Nanobody mutations at the prohibitin interface

The target is prohibitin from Pentapetalae: MIPWFERPVIYDVRARSHLVESTSGSRDLQMVKIGLRVLTRSVPDQLPTVYRTLGENYNERVLPSIIHETLKSVVAQYNASQLITQREAVSREIKKILTERASQFNIALDDVSITSLTFGEGIHSCN

The starting nanobody, numbered sequentially along its chain, is: EVQLVESGGGLVQAGGSLRLSCVASGIIVENNLMAWYRQPPGNERDWVATISRKATLYADSVKGRFTVSRDNAKNTLYLQMNSLEPEDTATYYCWDYDNGIWGQGTLVTVSS

In silico complex, binder last:
Amino acid sequence: MIPWFERPVIYDVRARSHLVESTSGSRDLQMVKIGLRVLTRSVPDQLPTVYRTLGENYNERVLPSIIHETLKSVVAQYNASQLITQREAVSREIKKILTERASQFNIALDDVSITSLTFGEGIHSCN
Amino acid sequence: EVQLVESGGGLVQAGGSLRLSCVASGIIVENNLMAWYRQPPGNERDWVATISRKATLYADSVKGRFTVSRDNAKNTLYLQMNSLEPEDTATYYCWDYDNGIWGQGTLVTVSS
């Protein structure tokens, strides 16, 4: 893939960052709030403006739904304590599934990172 | 020539159902990434649902009530809308992502 962001002109060819939070239930029925940072590729600048605007709007509307569905399915496979103790393995699984699913809807992901993890009405991630 | 024509809109009471159609010509909808959008009066277009070759995805506001499907023999995309609410009042548009075209829309009015 040609890395558009390496060019001197910086328009909509740069990766877009999305911060998304989702709440879902763990296997042991604890409420879990997970924050993600997701990087998507920008629509190329040479496309007509209407395509670029619709492409960005599409990603902004669709990606939260994809993330929520993915987190709901993955988090339900773990007890709340495992989300902490096995965080790296959970993060890798989330990244893998999310990348695969997003590609089915023409959304290319460059990176996925967990930014926060809170349990119940949780205060821990707010710090 | 690639063309999308929506139909099936109308006036319906809350709790009712409608099925919208989007007939395509000049393309084959079977494999295309297709979507439904809606534009409530005085608001921006808002995403409703997307169908790819292998999967479907719905906005939270319509999940469980709306179903998108295809009829490959008729080259037609459908949106089945159940349990309609007044907030579903909008002009509904079919979108073909791969060809970058919109239909002209069909108006759905849900009365309370």
């Amino acid at each position: 893939m040609i890395p558009w962001f390496e060019r001197p002109v910086i328009y909509d060819v740069r990766a877009r960052s999305h911060l998304v939070e989702s709440t879902s239930g763990s296997r042991d029925l604890q409420m879990v709030k997970i924050g993600l940072r997701v990087l998507t590729r920008s629509v190329p600048d040479q496309l007509p403006t209407v395509y670029r605007t619709l492409g960005e709007n599409y990603n902004e509307r669709v990606l939260p739904s994809i993330i929520h569905e993915t987190l709901k399915s993955v988090v339900a496979q773990y007890n709340a304590s495992q989300l902490i103790t096995q965080r790296e393995a959970v993060s890798r699984e989330i990244k893998k599934i999310l990348t695969e699913r997003a590609s089915q809807f023409n959304i290319a992901l460059d990176d996925v990172s967990i930014t926060s993890l809170t349990f119940g009405e949780g205060i821990h991630s707010c710090n | 020539e690639v063309q999308l024509v929506e139909s099936g809109g109308g006036l319906v009471q809350a709790g009712g159902s409608l099925r919208l159609s989007c007939v395509a010509s000049g393309i084959i909808v079977e494999n295309n990434l297709m979507a439904w959008y809606r534009q409530p009066p005085g608001n921006e277009r808002d995403w409703v649902a997307t169908i790819s070759r292998k999967a479907t995805l719905y906005a939270d506001s319509v999940k469980g009530r709306f179903t998108v499907s295809r009829d490959n023999a008729k080259n037609t995309l459908y949106l089945q809308m159940n349990s309609l609410e007044p907030e579903d009042t909008a002009t509904y548009y079919c979108w073909d992502y791969d060809n970058g075209i919109w239909g002209q829309g069909t108006l759905v009015t849900v009365s309370s």

The structures and binding effects described here are plausible, but all are computed predictions and none has been measured.

L57I, in the binder's CDR2, merits a look because it is predicted to impair binding relative to the reference, the best design so far and at this point the starting nanobody. L57 rests against target S65, I66 and F105, whereas the mutant cannot be placed on the target with confidence. Isoleucine is just as hydrophobic but branches closer to the backbone, which suggests that shape matters here. L57 stays.

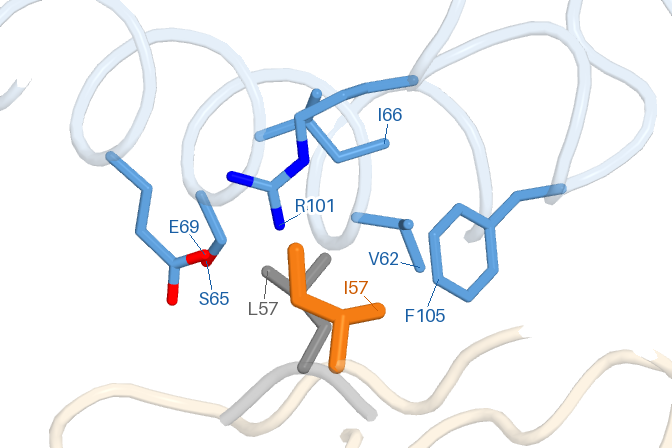
L57I near target S65, I66 and F105, with the old side chain gray, the new one orange and target residues blue. These views use one predicted model apiece and draw its polar contacts as dashes; only those that persist from model to model count as bonds in the text.

With L33N, in CDR1, the binder may well bind less avidly than the reference. The leucine touches target Y58, F105 and N106, and the asparagine mutant has no reliable modelled position. A short polar side chain probably covers the two aromatic rings poorly, so the mutation is dropped.

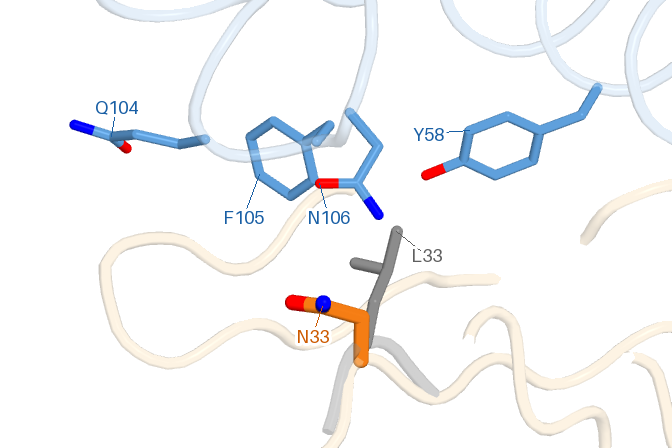
L33N laid onto the earlier design's pose, beside target Y58, F105 and N106.

With A55F, in CDR2, the binder is expected to grip the target worse. A55 meets target F105 with only a methyl group for a side chain. A phenyl ring could in principle stack there, but no dependable complex emerges, perhaps for lack of room. The alanine is kept.

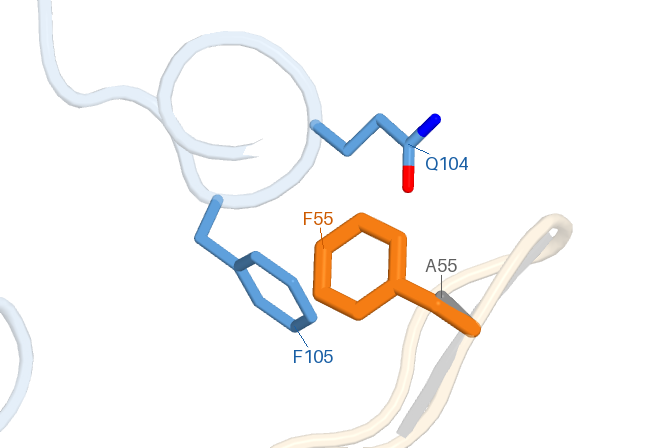
A55F laid onto the earlier design's pose, beside target Q104 and F105.

Once A55W is made, the binder is predicted to hold the target more loosely than the reference does. The alanine's contact with target F105 again gives way to an uncertain binding arrangement. Two aromatic replacements with the same result suggest that this spot suits a small residue, and the reference is unchanged.

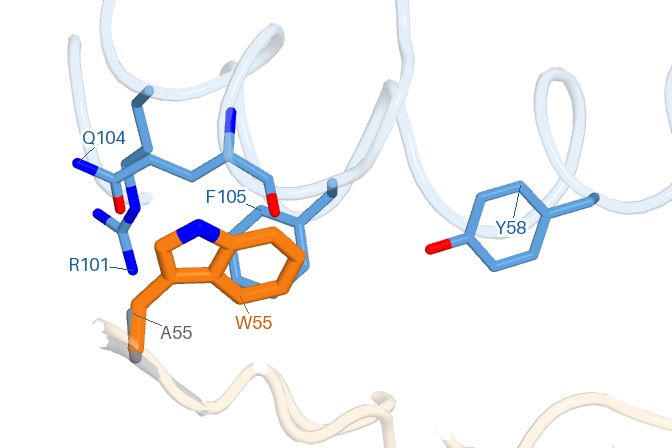
A55W laid onto the earlier design's pose, near target R101, Q104 and F105.

Compared with the reference, the binder carrying N99S in CDR3 shows a large gain in predicted affinity. Asparagine and serine both hydrogen-bond to target Y51 through their backbone, and the mutant actually loses the contact between binder W95 and target L54. The contacts do not explain the gain, though the smaller side chain may let the loop settle more easily. This mutant becomes the reference.

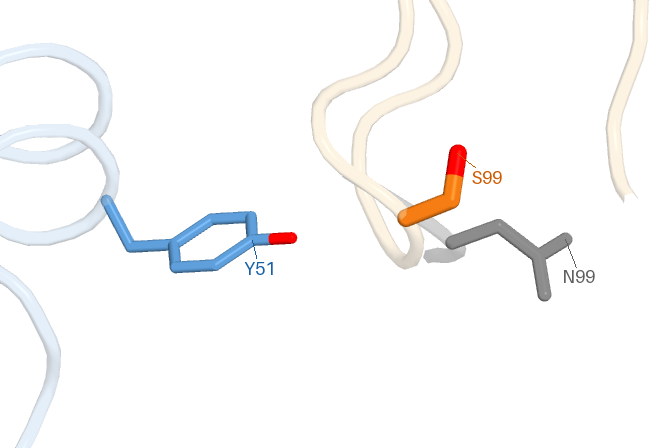
N99S beside target Y51.

Under G100D, at the next position in CDR3, modelled binding is much worse. G100 only grazes target Y51 and L54 in the reference, yet the aspartate mutant finds no convincing placement. Glycine may allow a backbone shape that the loop needs, or a carboxylate may be unwelcome beside these largely nonpolar side chains. G100 stays.

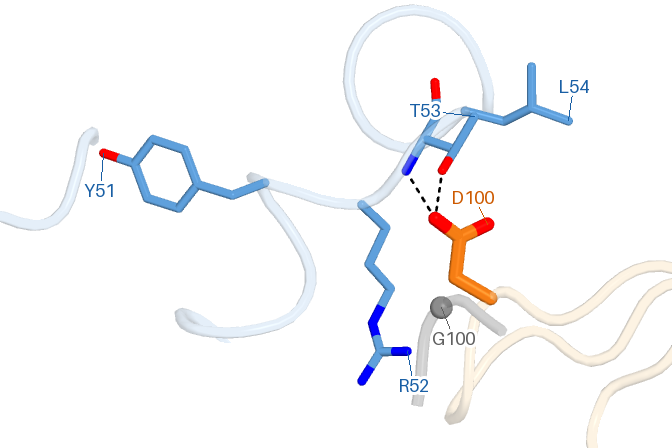
G100D near target Y51, R52, T53 and L54.

T50I, in CDR2, merits a look because it is predicted to improve binding greatly. Threonine touches target Y58 and F105, and isoleucine keeps both while also reaching V62. Elsewhere, binder W47 gains a hydrogen bond to the backbone of target R61, and binder L33 loses touch with Y58. Trading a hydroxyl for a larger hydrocarbon group probably fills this hydrophobic patch better. The new reference carries N99S+T50I.

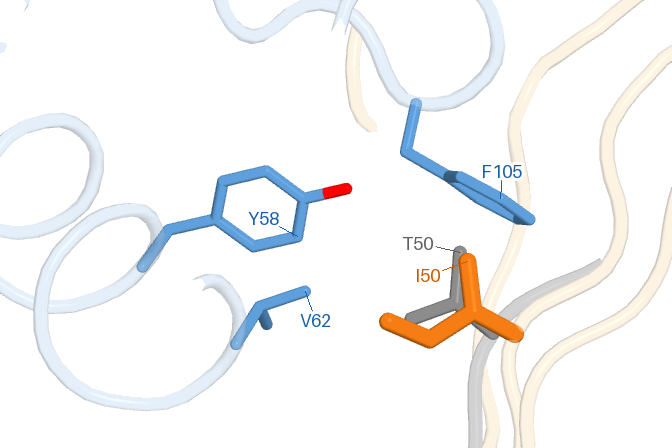
T50I among target Y58, V62 and F105.

With L57K, the binder may well bind far less avidly. The leucine's contacts with target S65, I66 and F105 are replaced by no trustworthy arrangement at all. Although the target's acidic E69 is nearby, the likely cost of putting a charge against I66 and F105 appears to outweigh any attraction. The mutation is not carried forward.

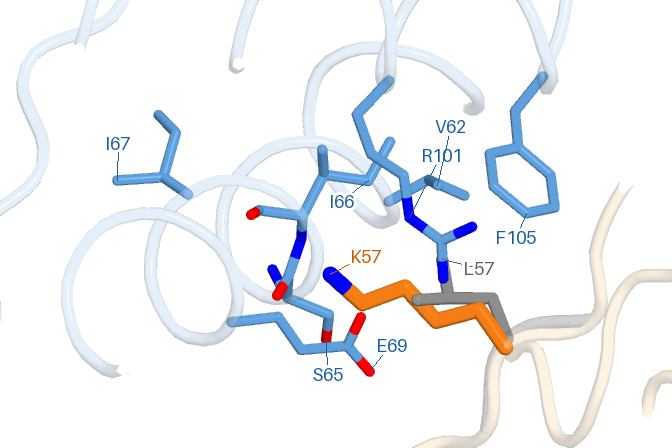
L57K laid onto the earlier design's pose, near target S65, I66, E69 and F105.

With S52T, in CDR2, the binder is expected to grip the target about the same. In the reference, S52 lies against target F105 and hydrogen-bonds to the backbone of Q104. Threonine retains the F105 contact but loses the bond, so that bond seems dispensable, or else the added methyl compensates. With nothing gained, serine stays.

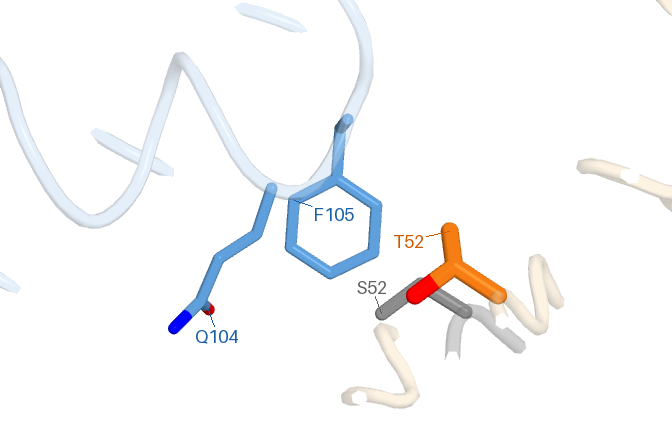
S52T beside target Q104 and F105.

Once L33I is made, the binder is predicted to hold the target much more loosely than the reference does. Isoleucine touches target F105 and N106 just as leucine does, but two CDR2 hydrogen bonds disappear: binder S52 to the backbone of target Q104, and the backbone of binder T56 to target R101. Branching next to the backbone may shift how the neighboring loop sits. L33 is retained.

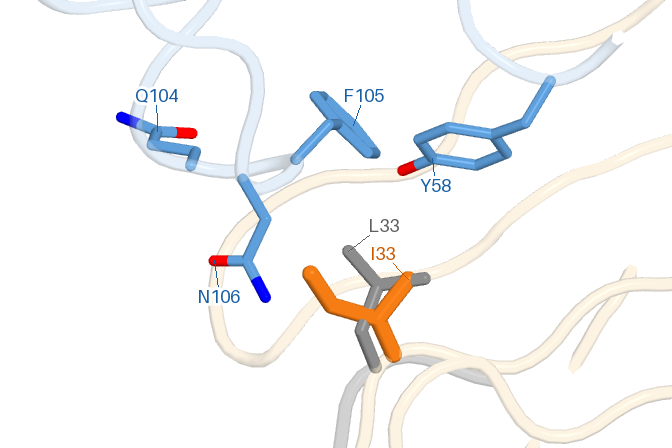
L33I near target Y58, Q104, F105 and N106.

Compared with the reference, the binder carrying L57D shows a large loss of predicted affinity. Where leucine covers target S65, I66 and F105, aspartate leaves the complex poorly defined. It is short and costly to bury, and target E69 may repel it. Neither charge suits this position, and the reference stands.

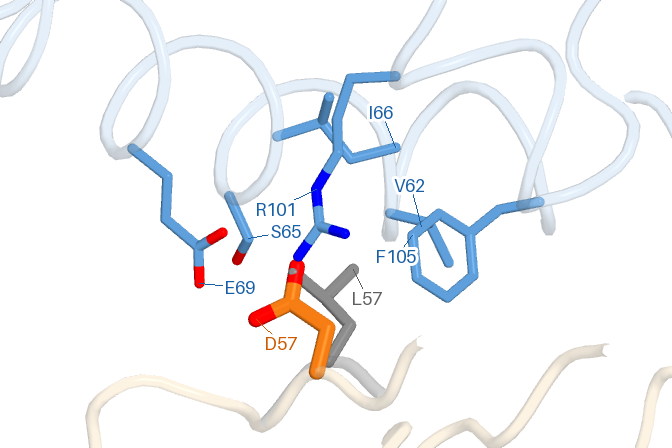
L57D laid onto the earlier design's pose, near target S65, I66, E69 and F105.

Under I50L, modelled binding is worse. Leucine reaches the same target residues as isoleucine, Y58, V62 and F105, but the hydrogen bond from binder W47 to the backbone of target R61 is lost. That bond appeared with isoleucine, which suggests that its particular shape helps seat the adjacent framework. I50 stays.

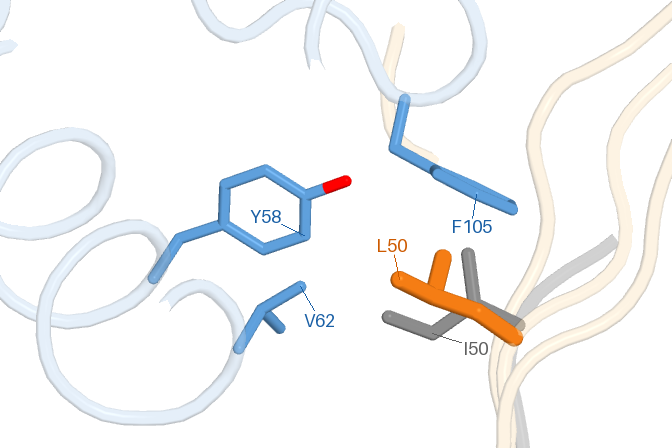
I50L among target Y58, V62 and F105.

S52P merits a look because it is predicted to impair binding severely. Serine contacts target F105 and bonds to the Q104 backbone, while the proline mutant has no credible docked position. Threonine gives up that bond without harm, so the likelier cause is that proline's rigid ring and missing backbone NH distort CDR2. The mutation is set aside.

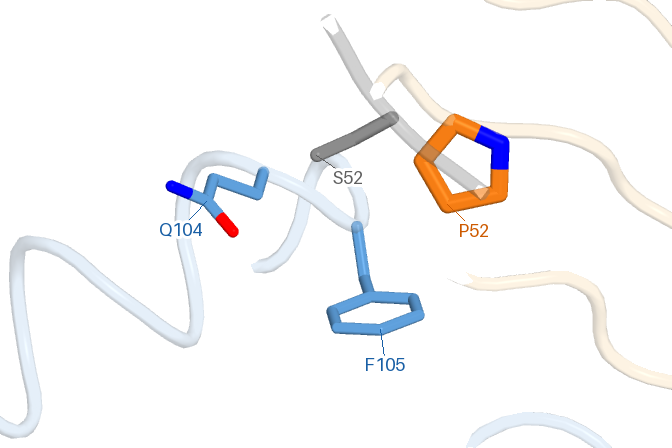
S52P beside target Q104 and F105.

With L57Y, the binder may well bind much less avidly. Tyrosine offers an aromatic ring to the surface that leucine occupies, target S65, I66 and F105, but the mutant cannot be positioned reliably. The ring is probably too long and flat for the space, and the binder keeps L57.

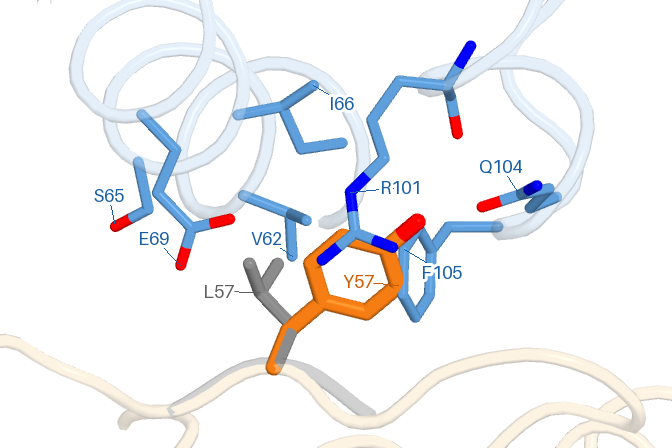
L57Y laid onto the earlier design's pose, near target S65, I66 and F105.

With L33V, the binder is expected to grip the target far worse. Leucine touches target F105 and N106, whereas the shorter valine reaches only N106. Lost reach may contribute, but isoleucine keeps both contacts and also fares badly, which points to the early branch they share as a liability. The reference is unchanged.

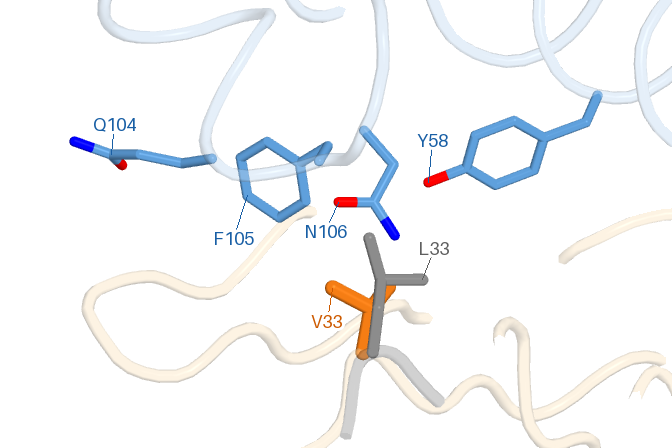
L33V near target Y58, F105 and N106.

Once L33Q is made, the binder is predicted to hold the target about as tightly as the reference does. Glutamine preserves leucine's contact with target F105, turns the N106 contact into a hydrogen bond and adds another to Y58. These bonds may just repay the cost of partly burying an amide. Set beside asparagine, isoleucine and valine, this suggests that position 33 accepts polarity if the side chain is long enough and unbranched at its first carbon. Leucine stays.

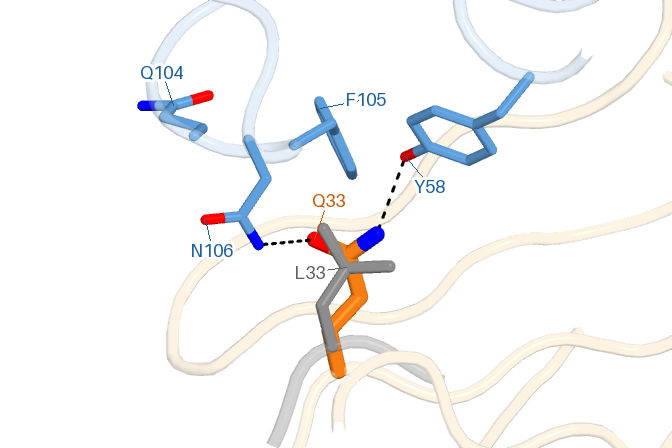
L33Q near target Y58, F105 and N106.

Compared with the reference, the binder carrying L57I, now on the N99S+T50I background, shows a large loss of predicted affinity. This time the contacts can be read: isoleucine keeps target I66 and F105 but loses S65, and the backbone of neighboring binder T56 no longer bonds to target R101. An altered branch point seems enough to disturb this stretch of CDR2, so L57 is kept.

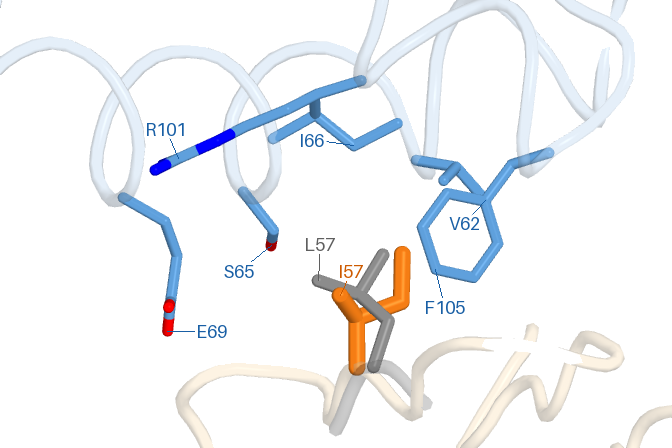
L57I near target S65, I66, R101 and F105.

Under Y97K, in CDR3, modelled binding is essentially unaffected. Tyrosine and lysine both lie against target Y58 and N106. The lysine's hydrocarbon stem can probably stand in for the ring while its charge remains in solvent. The mutation offers no advantage and is not adopted.

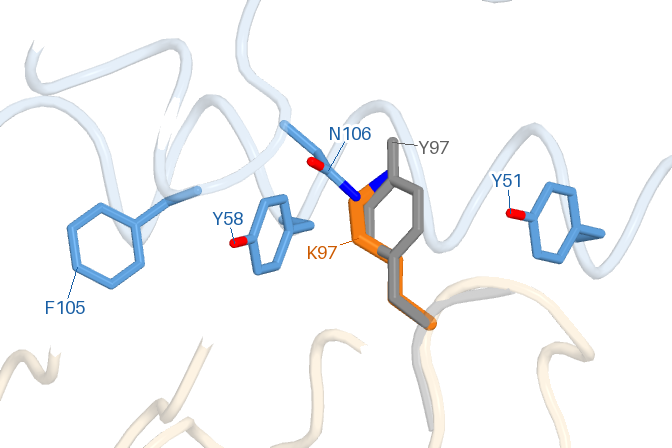
Y97K near target Y58 and N106.

The best design overall is N99S+T50I, predicted to bind far better than the starting nanobody, with an interface modelled at moderate confidence. Its sequence is: EVQLVESGGGLVQAGGSLRLSCVASGIIVENNLMAWYRQPPGNERDWVAIISRKATLYADSVKGRFTVSRDNAKNTLYLQMNSLEPEDTATYYCWDYDSGIWGQGTLVTVSS

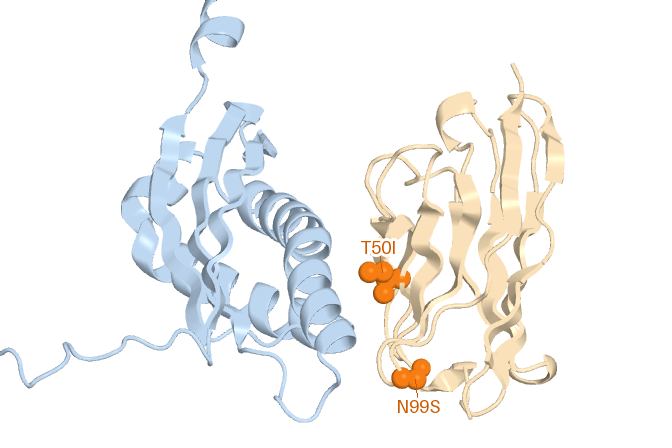
The final complex, with the target pale blue, the binder pale orange and the side chains changed by N99S+T50I as orange spheres.

The predictions favor a binder that covers the target's largely helical patch of Y58, V62, I66 and F105 with closely fitting, mostly nonpolar side chains. F105 is the hub, touched by binder L33, I50, S52, A55 and L57. Position 50 does best with isoleucine, ahead of threonine and leucine. Position 57 prefers leucine to every alternative tried, and position 33 takes leucine or glutamine. Small residues suit the rest of this face: alanine at 55, and serine or threonine at 52.

Around that core, binder W47 lies along target R61, V62 and S65 and bonds to the R61 backbone, while binder T56 bonds to target R101. Binder D46 and K63 form salt bridges with target R61 and E69, respectively, and binder W95 and W102 cover target Y58 and L54. None of these binder residues was mutated, so their individual worth is untested. In CDR3 the predictions favor serine at 99, although it makes no clear contact in the final model, and glycine at 100, with either tyrosine or lysine at 97.

The changes to avoid, on these predictions, are isoleucine, tyrosine or a charge at 57; isoleucine, valine or asparagine at 33; large aromatics at 55; proline at 52; and aspartate at 100. Even swaps between leucine and isoleucine are costly at 33, 50 and 57, so side-chain shape appears to matter as much as hydrophobicity against this target.